How can a small helical protein hold on to a surface where oily side chains on β-strands lie among charged groups? A binder must cover the nonpolar part without stranding a charge or hydrogen-bonding group away from water. The target here is a ricin B lectin domain-containing protein from Blattodea, possibly just one domain of it. All structures and binding outcomes below are computed predictions, and none comes from an experiment.

Target sequence: MAFYIQSVDNGLYLDVRGENEAAGIDVIVYDFHGKKNQQWRYNNGMIFSKLNNLVIDVDSDNRIVMVEPSETSKQKWYFDDDFTIRNEDGLVLDVQKGSKKAGTQVIAFKKHGEPNQKFRIVPINKVK

Starting binder, 87 residues: SAEEALDAKRLKDFLAFVDYAFAKLDQVKARNGGALAGPVEALKAEVRQYRAQVLANTDPKERFALIEKAEHKMFVFLIEHVSDGDD

In silico complex, binder last:
Amino acid sequence: MAFYIQSVDNGLYLDVRGENEAAGIDVIVYDFHGKKNQQWRYNNGMIFSKLNNLVIDVDSDNRIVMVEPSETSKQKWYFDDDFTIRNEDGLVLDVQKGSKKAGTQVIAFKKHGEPNQKFRIVPINKVK
Amino acid sequence: SAEEALDAKRLKDFLAFVDYAFAKLDQVKARNGGALAGPVEALKAEVRQYRAQVLANTDPKERFALIEKAEHKMFVFLIEHVSDGDD
């Protein structure tokens, strides 16, 4: 089942920057457009982009980046009942500094529960 | 008013999504040889409770919060168990 990931705090959508298919490209929040770089699927604990089948990972600077699937703890994510998206290391997806600007970077950060760490899962056929 | 129209649309969309999600949950149950029957039925029962609360609640903000929680629970289960080709 394919889906969008929408920030509760700012209404923007998880987005692979620039539709770039290269490994190492960062993940941002951006205005909705519905192209494949905003479409995700979930399999074996990993969040795959529909753009290129790379997965959400965390780099050495805690930025959320697209990387080849390898099933590491930084690539295994869980969708919790409190709308946080948490990896096996216990870090959660976080809109950096609580910014509301399109193009703002997504990072992995310790959980604090503020709205910039909360995301809605939106099925592709339910976009409002 | 625009606020009343938005509330009505959200309710209509939620009720339609519950019907869709329950059909998908029944497919998940059938395809897994009964292994997910307990979890599927527990989720359906929980969602029926949310639906009753949504229909009984007259405050649009509280109603929408209940809708979001119920939809989140259904979506998380579905993305875990429904493949891309099953949509």
């Amino acid at each position: 089942m394919a889906f969008y990931i929408q920030s509760v705090d700012n209404g923007l959508y998880l987005d692979v920057r620039g539709e770039n298919e290269a490994a190492g490209i960062d993940v941002i929040v951006y205005d909705f457009h519905g192209k494949k770089n905003q479409q995700w699927r979930y399999n074996n604990g990993m969040i795959f982009s529909k753009l290129n089948n790379l997965v959400i990972d965390v780099d050495s600077d805690n930025r959320i980046v697209m990387v080849e699937p390898s099933e590491t703890s930084k690539q295994k994510w869980y969708f919790d009942d409190d709308f946080t998206i948490r990896n096996e290391d216990g870090l959660v997806l976080d809109v950096q500094k609580g910014s509301k600007k399109a193009g703002t970077q997504v990072i992995a950060f310790k959980k604090h529960g503020e709205p910039n760490q909360k995301f809605r899962i939106v099925p592709i056929n339910k976009v409002k | 008013s625009a606020e009343e129209a938005l509330d009505a649309k959200r309710l209509k969309d939620f009720l339609a999504f519950v019907d869709y999600a329950f059909a998908k949950l029944d497919q998940v149950k059938a395809r897994n040889g009964g292994a997910l029957a307990g979890p599927v039925e527990a989720l359906k029962a929980e969602v029926r409770q949310y639906r009753a609360q949504v229909l009984a609640n007259t405050d649009p903000k509280e109603r929408f919060a209940l809708i979001e929680k119920a939809e989140h629970k259904m979506f998380v289960f579905l993305i875990e168990h429904v493949s891309d080709g099953d949509d």

The binder meets the target mainly through its third helix and the loop that follows. Each mutant is made from the running best, initially the starting design, and compared with it. Replacements are always in the binder.

What happens with Glu80 to Gly and Asp87 to Phe? Glu80, on helix 3, rests against the target's Tyr42, while Asp87, at the tip of the tail, has no stable partner.

Result: Predicted binding is about the same, and neither replacement is kept. Gly80 only grazes the target's Tyr42, while Phe87 reaches its Met1 and Pro123. A loss and a gain may cancel, or both may matter little.

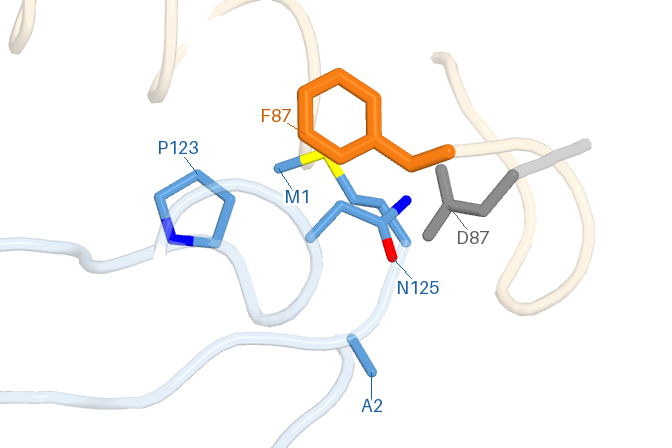
Asp87 to Phe near the target's Met1 and Pro123, with the old side chain gray, the new one orange and target residues blue. Each close-up shows one of several predicted models, with close polar atoms joined by dashes; some don't hold up in repeat predictions, and the text doesn't count them.

What follows from His72 to Val with Asp84 to Met? His72, on helix 3, hydrogen-bonds to the target's Asp80 backbone and touches its Asp81 and Phe83. Asp84, in the loop, forms salt bridges with the target's Arg41 and Lys50.

Result: The pair is strongly disfavored by the calculation, which finds no reliable binding arrangement. Neither new side chain can supply the old polar bonds, a plausible cause, but the blame cannot be divided.

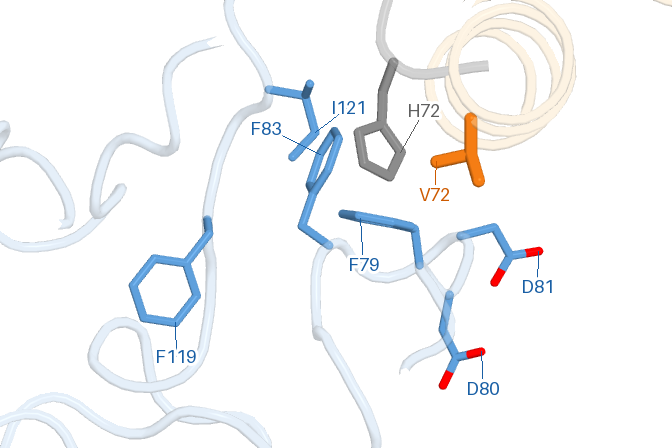
His72 to Val beside the target's Asp80, Asp81 and Phe83.

How do His72 to Trp and Ile79 to Trp fare together? His72 bonds to the target's Asp80 backbone, and Ile79, on helix 3, nestles among the target's Met1, Phe3, Tyr42, Phe79 and Ile121.

Result: Predicted binding is greatly reduced, and the binder cannot be placed with confidence. At least one bulky indole ring probably fails to fit.

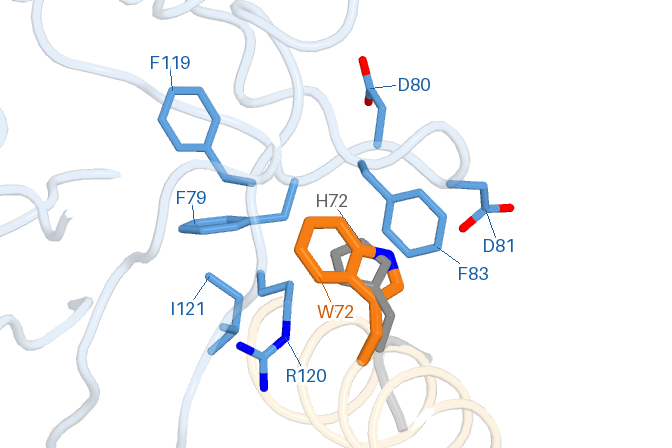
His72 to Trp among the target's Phe79, Phe83, Phe119 and Ile121.

What about Ile79 to Met with Glu80 to Phe? Ile79 occupies that hydrophobic cluster, and neighboring Glu80 leans on the target's Tyr42.

Result: This is expected to hurt. Phe80 still meets the target's Tyr42, but Met79 loses its Met1 and Ile121, and the binder's Ser83 loses a backbone hydrogen bond to that methionine. A flexible, unbranched side chain may fill the cluster less well, though Phe80 could also contribute.

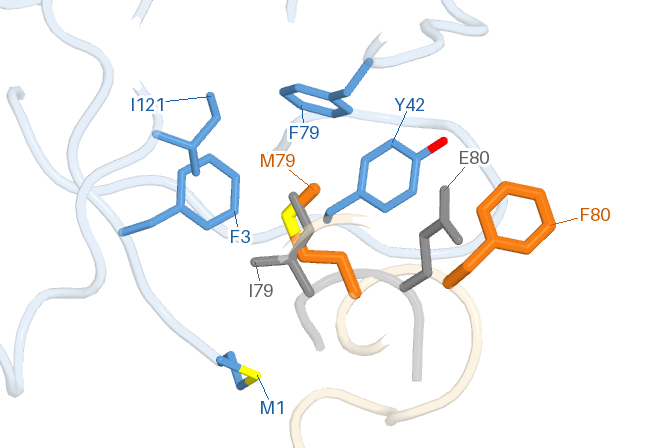
Ile79 to Met and Glu80 to Phe by the target's Phe3, Tyr42 and Phe79.

How does the binder respond to Tyr20 to Leu with Ile79 to Phe? Tyr20, on helix 1, just brushes the target's Met1, at the edge of the cluster around Ile79.

Result: Predicted binding is reduced. Leu20 grazes the target's Val127, and the binder's Phe79 keeps the isoleucine's partners, so the contacts do not explain the decline.

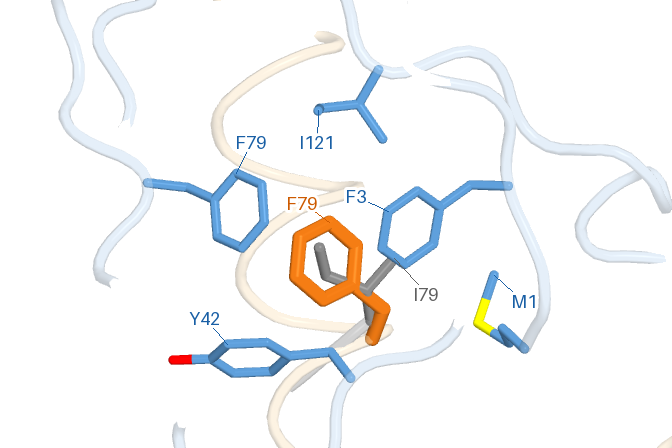
Ile79 to Phe among the target's Met1, Phe3, Tyr42, Phe79 and Ile121.

What does Ile79 to Val do alone? It removes a carbon from the side chain that spans the cluster from the target's Tyr42 to its Ile121.

Result: Predicted binding is essentially unchanged, and Ile79 stays. Valine retains only the target's Phe3 and Tyr42, and the binder's loop loses bonds to the target's Met1 and Arg41. Sharing isoleucine's compact, β-branched shape may be enough despite these losses.

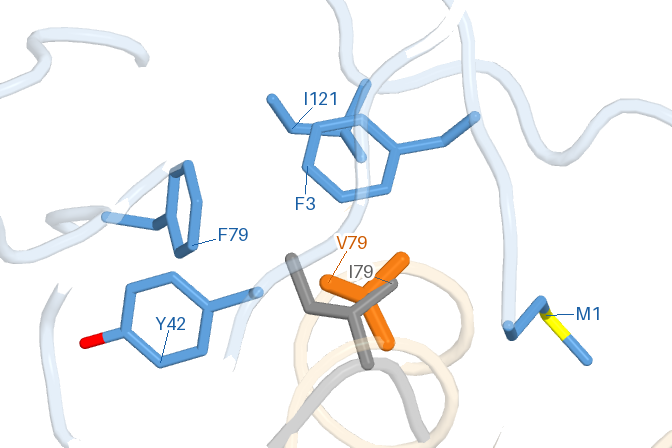
Ile79 to Val near the target's Phe3, Tyr42 and Ile121.

What comes of Glu71 to Leu with Asp87 to Pro? Glu71, on helix 3, forms a salt bridge with the target's Lys126, and Asp87 has no lasting contact.

Result: The calculation is roughly indifferent, so the running best stands. Neither new residue engages the target steadily, suggesting that this salt bridge is dispensable.

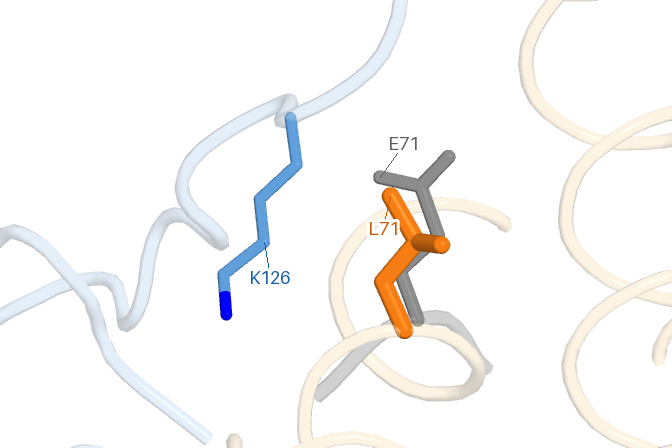
Glu71 to Leu opposite the target's Lys126.

How does His72 to Trp fare by itself? The histidine lies against the target's Asp81 and Phe83 and bonds to its Asp80 backbone.

Result: Predicted binding is about level, and His72 stays. The indole keeps the hydrogen bond and spreads onto the target's Phe79, Phe119, Arg120 and Ile121, with no clear benefit. Since Trp72 is tolerated, Trp79 is the likely culprit in the earlier double tryptophan mutant.

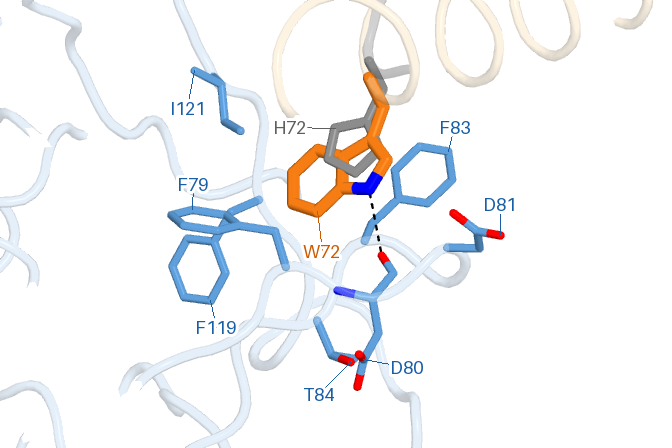
His72 to Trp beside the target's Phe79, Asp80, Phe83 and Phe119.

What happens with Lys69 to Tyr and Lys73 to Tyr, both on helix 3? Lys69 skims the target's Phe83, and Lys73 pairs with its Asp81.

Result: The mutant is disfavored by the calculation. Tyr69 settles on the target's Phe83 and Tyr73 on its Asp81, but the salt bridge is gone. Neutral rings may be poor substitutes for positive charges beside this acidic patch.

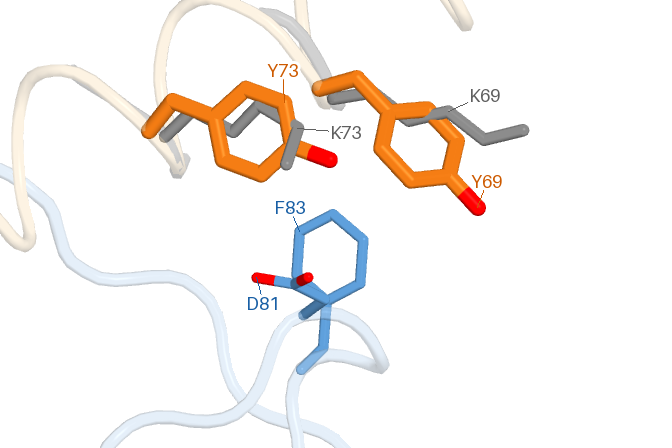
Lys69 to Tyr and Lys73 to Tyr facing the target's Asp81 and Phe83.

What about Tyr20 to Trp with Phe75 to Tyr? Tyr20 lightly touches the target's Met1, while Phe75, on helix 3, covers its Ile121 and Pro123.

Result: Predicted binding is improved, and both replacements enter the running best. Each new ring keeps much the same contacts, while the binder's His72 gains the target's Ile121 and Leu78 draws back from the target's Met1. These shifts do not clearly explain the gain, and neither replacement can be credited alone.

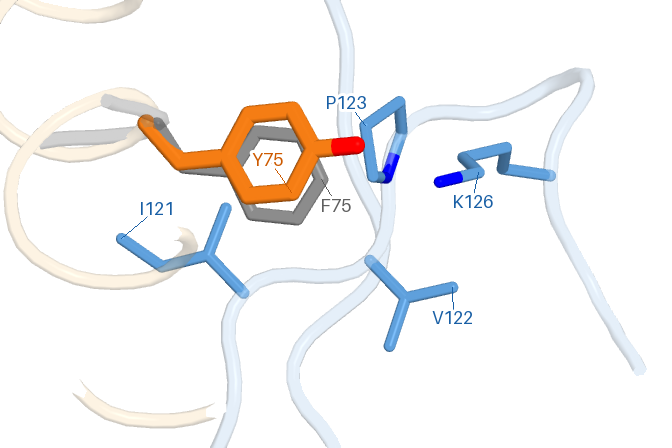
Phe75 to Tyr near the target's Ile121, Pro123 and Lys126.

How do Glu71 to Arg and Leu78 to Ile fare? These helix 3 residues now make only glancing contact with the target's Lys126 and Met1, respectively.

Result: The pair is expected to hurt. Ile78 meets the target's Met1 and Arg71 finds no steady partner, while His72 loses the target's Ile121 and Ile79 loses its Tyr42. Charge repulsion near the target's Lys126, or a helix nudged by the new β-branch, could be responsible.

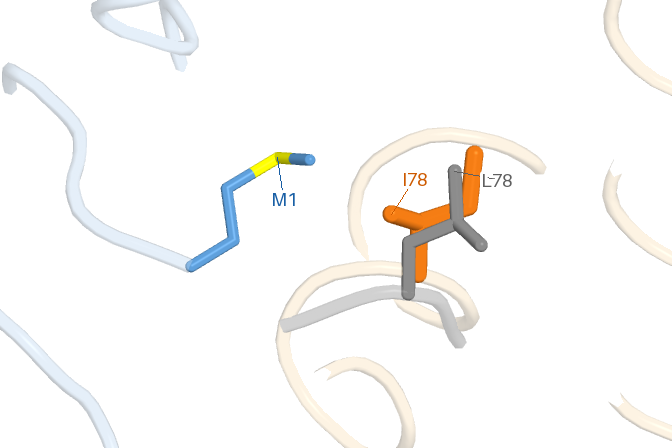
Leu78 to Ile beside the target's Met1.

What does His72 to Trp do with Trp20 and Tyr75 present? Here the histidine touches the target's Asp81, Phe83 and Ile121 and bonds to its Asp80 backbone.

Result: It is favored by the calculation and carried forward. Trp72 again keeps the hydrogen bond and covers the target's Phe79, Phe83, Phe119, Arg120 and Ile121. This time the binder's Trp20 and Tyr75 also close onto the target's Lys126. The rings may cooperate in seating the binder, which would explain why the same replacement is neutral in the starting design.

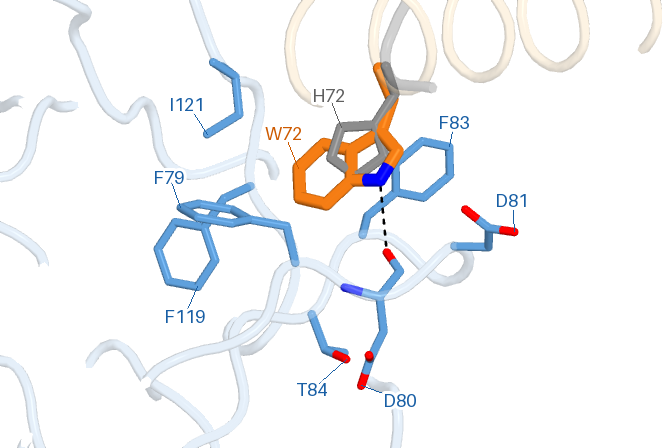
His72 to Trp among the target's Asp80, Phe83, Phe119 and Ile121.

What follows from Lys73 to Pro with Tyr75 to Phe? Lys73 forms a salt bridge with the target's Asp81, and Tyr75 lies on its Ile121, Pro123 and Lys126.

Result: Predicted binding is sharply reduced. Pro73 makes no stable contact, neither Phe75 nor Trp20 holds the target's Lys126, and the binder's Lys69 loses its packing. Proline lacks a backbone NH and probably distorts helix 3, though its effect is not isolated.

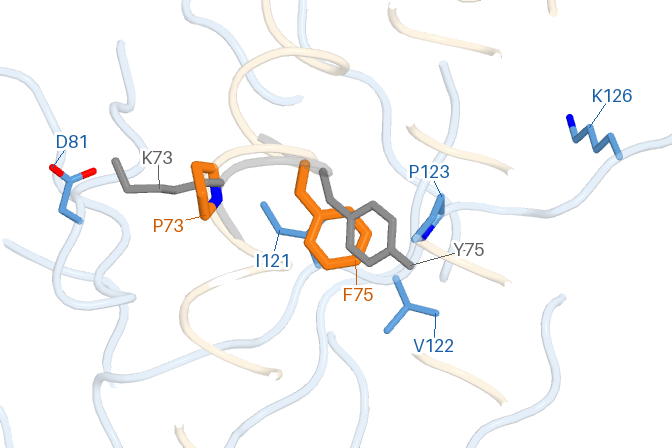
Lys73 to Pro and Tyr75 to Phe near the target's Asp81, Pro123 and Lys126.

What is the effect of Lys69 to Phe? In the running best, Lys69 touches the target's Asp81 and Phe83 and hydrogen-bonds to that aspartate's backbone.

Result: The replacement is expected to hurt. Phe69 keeps the same neighbors but cannot donate the hydrogen bond, and Trp20 and Tyr75 slip off the target's Lys126. Either loss may matter.

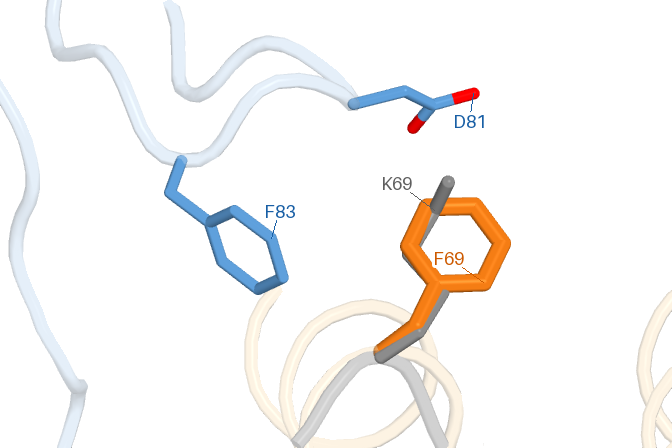
Lys69 to Phe beside the target's Asp81 and Phe83.

And Lys69 to Tyr? It replaces the same lysine, which lies along the target's Asp81 and Phe83.

Result: Predicted binding is again reduced. Tyr69 touches both residues without making the backbone bond, and the contacts with the target's Lys126 survive. Losing lysine's charged amine is therefore the likelier common cause.

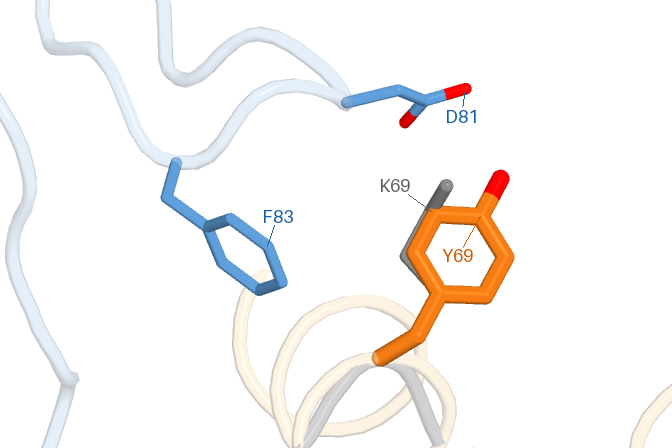
Lys69 to Tyr beside the target's Asp81 and Phe83.

How do Trp72 to His and Ile79 to Gln fare? Trp72 covers the patch around the target's Phe83, and Ile79 touches the target's Phe3, Phe79 and Ile121.

Result: The mutant is heavily disfavored by the calculation, and no trustworthy complex emerges. It differs from an earlier running best only by Gln79, which points to the cost of putting a polar amide in an oily cluster.

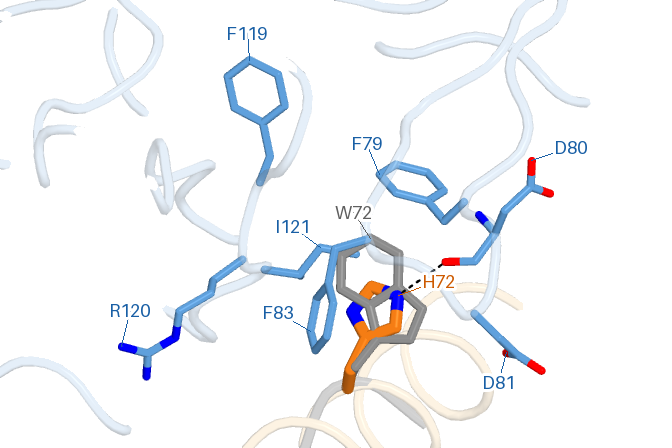
Trp72 to His among the target's Phe79, Asp80, Phe83 and Phe119.

What happens with Trp20 to Asp? The tryptophan reaches from helix 1 to the target's Lys126.

Result: Predicted binding is reduced. Despite its complementary charge, Asp20 forms no lasting contact, and the binder's Tyr75 also loses the target's Lys126. Aspartate is probably too short to stand in for the broad ring.

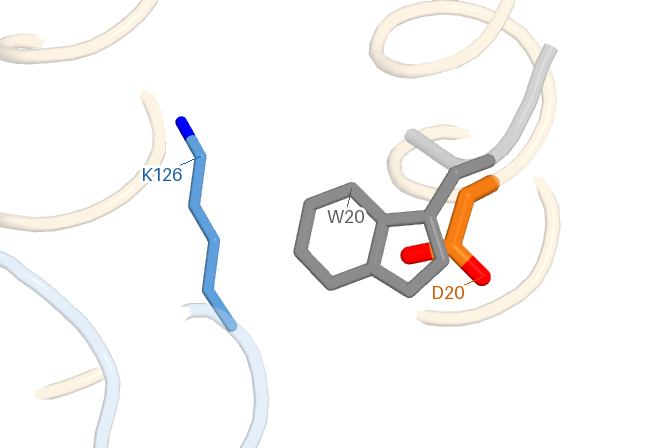
Trp20 to Asp near the target's Lys126.

What about Trp72 to Arg? The indole bonds to the target's Asp80 backbone while covering its Phe79, Phe83, Phe119, Arg120 and Ile121.

Result: This is expected to hurt badly. Arg72 hydrogen-bonds to the backbones of the target's Asp80, Phe83, Thr84 and Phe119, but rests only against its Phe83 and Ile121. The added bonds apparently cannot repay the lost nonpolar cover and the cost of burying a charge.

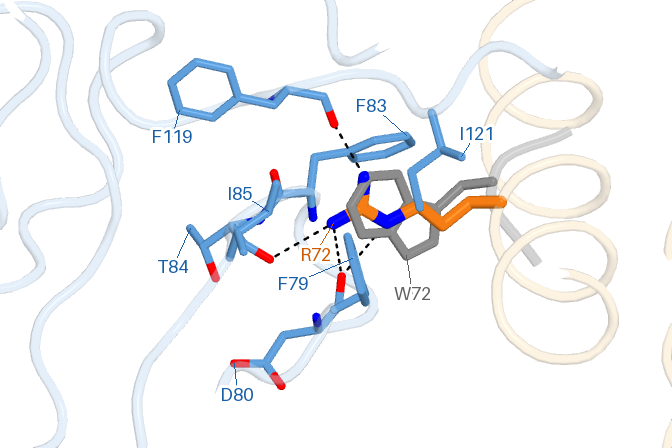
Trp72 to Arg beside the target's Asp80, Phe83, Thr84 and Phe119.

What comes of Phe17 to Thr with Ser83 to Pro? Phe17, on helix 1, has no steady partner, and Ser83, in the loop, now only brushes the target's Met1.

Result: The pair is expected to help, and both are kept. Thr17 hydrogen-bonds to the target's Lys126, and Pro83 makes a backbone hydrogen bond with its Met1. The binder's Trp20 gains the target's Met1 and Pro123. A new polar anchor and a stiffer loop may both contribute, but their effects are not separated.

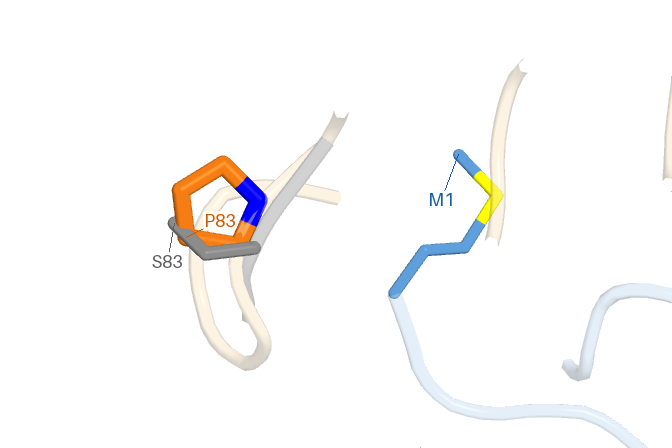
Ser83 to Pro beside the target's Met1.

This mutant is the overall best, with predicted binding far better than the start's and a confidently modelled interface. It carries Phe17 to Thr, Tyr20 to Trp, His72 to Trp, Phe75 to Tyr and Ser83 to Pro.

Final sequence: SAEEALDAKRLKDFLATVDWAFAKLDQVKARNGGALAGPVEALKAEVRQYRAQVLANTDPKERFALIEKAEWKMYVFLIEHVPDGDD

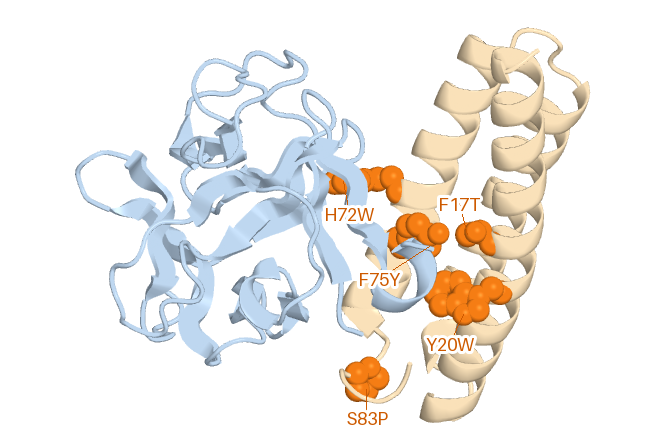
The whole final complex, with the target pale blue, the binder pale orange and side chains that differ from the start as orange spheres.

The predictions favor a binder whose third helix carries the interface with side chains of contrasting size. Position 79 suits a compact, branched hydrophobe, Ile or Val, by the target's Phe3. Position 72 suits Trp, which covers nonpolar surface while bonding to the target's Asp80 backbone, although its advantage appears only alongside Trp20 and Tyr75, the rings that meet the target's Pro123 and Lys126.

Around this core, the favored design keeps Lys69 and Lys73 near the target's Asp81, Glu68 opposite its Arg120, and Asp84 by its Arg41 and Lys50. Thr17 and Pro83 are favored as a pair, bonding to the target's Lys126 and Met1. The predictions argue against bulky or polar residues at binder position 79, Arg at 72, Asp at 20, aromatic rings at 69 and, probably, proline within helix 3.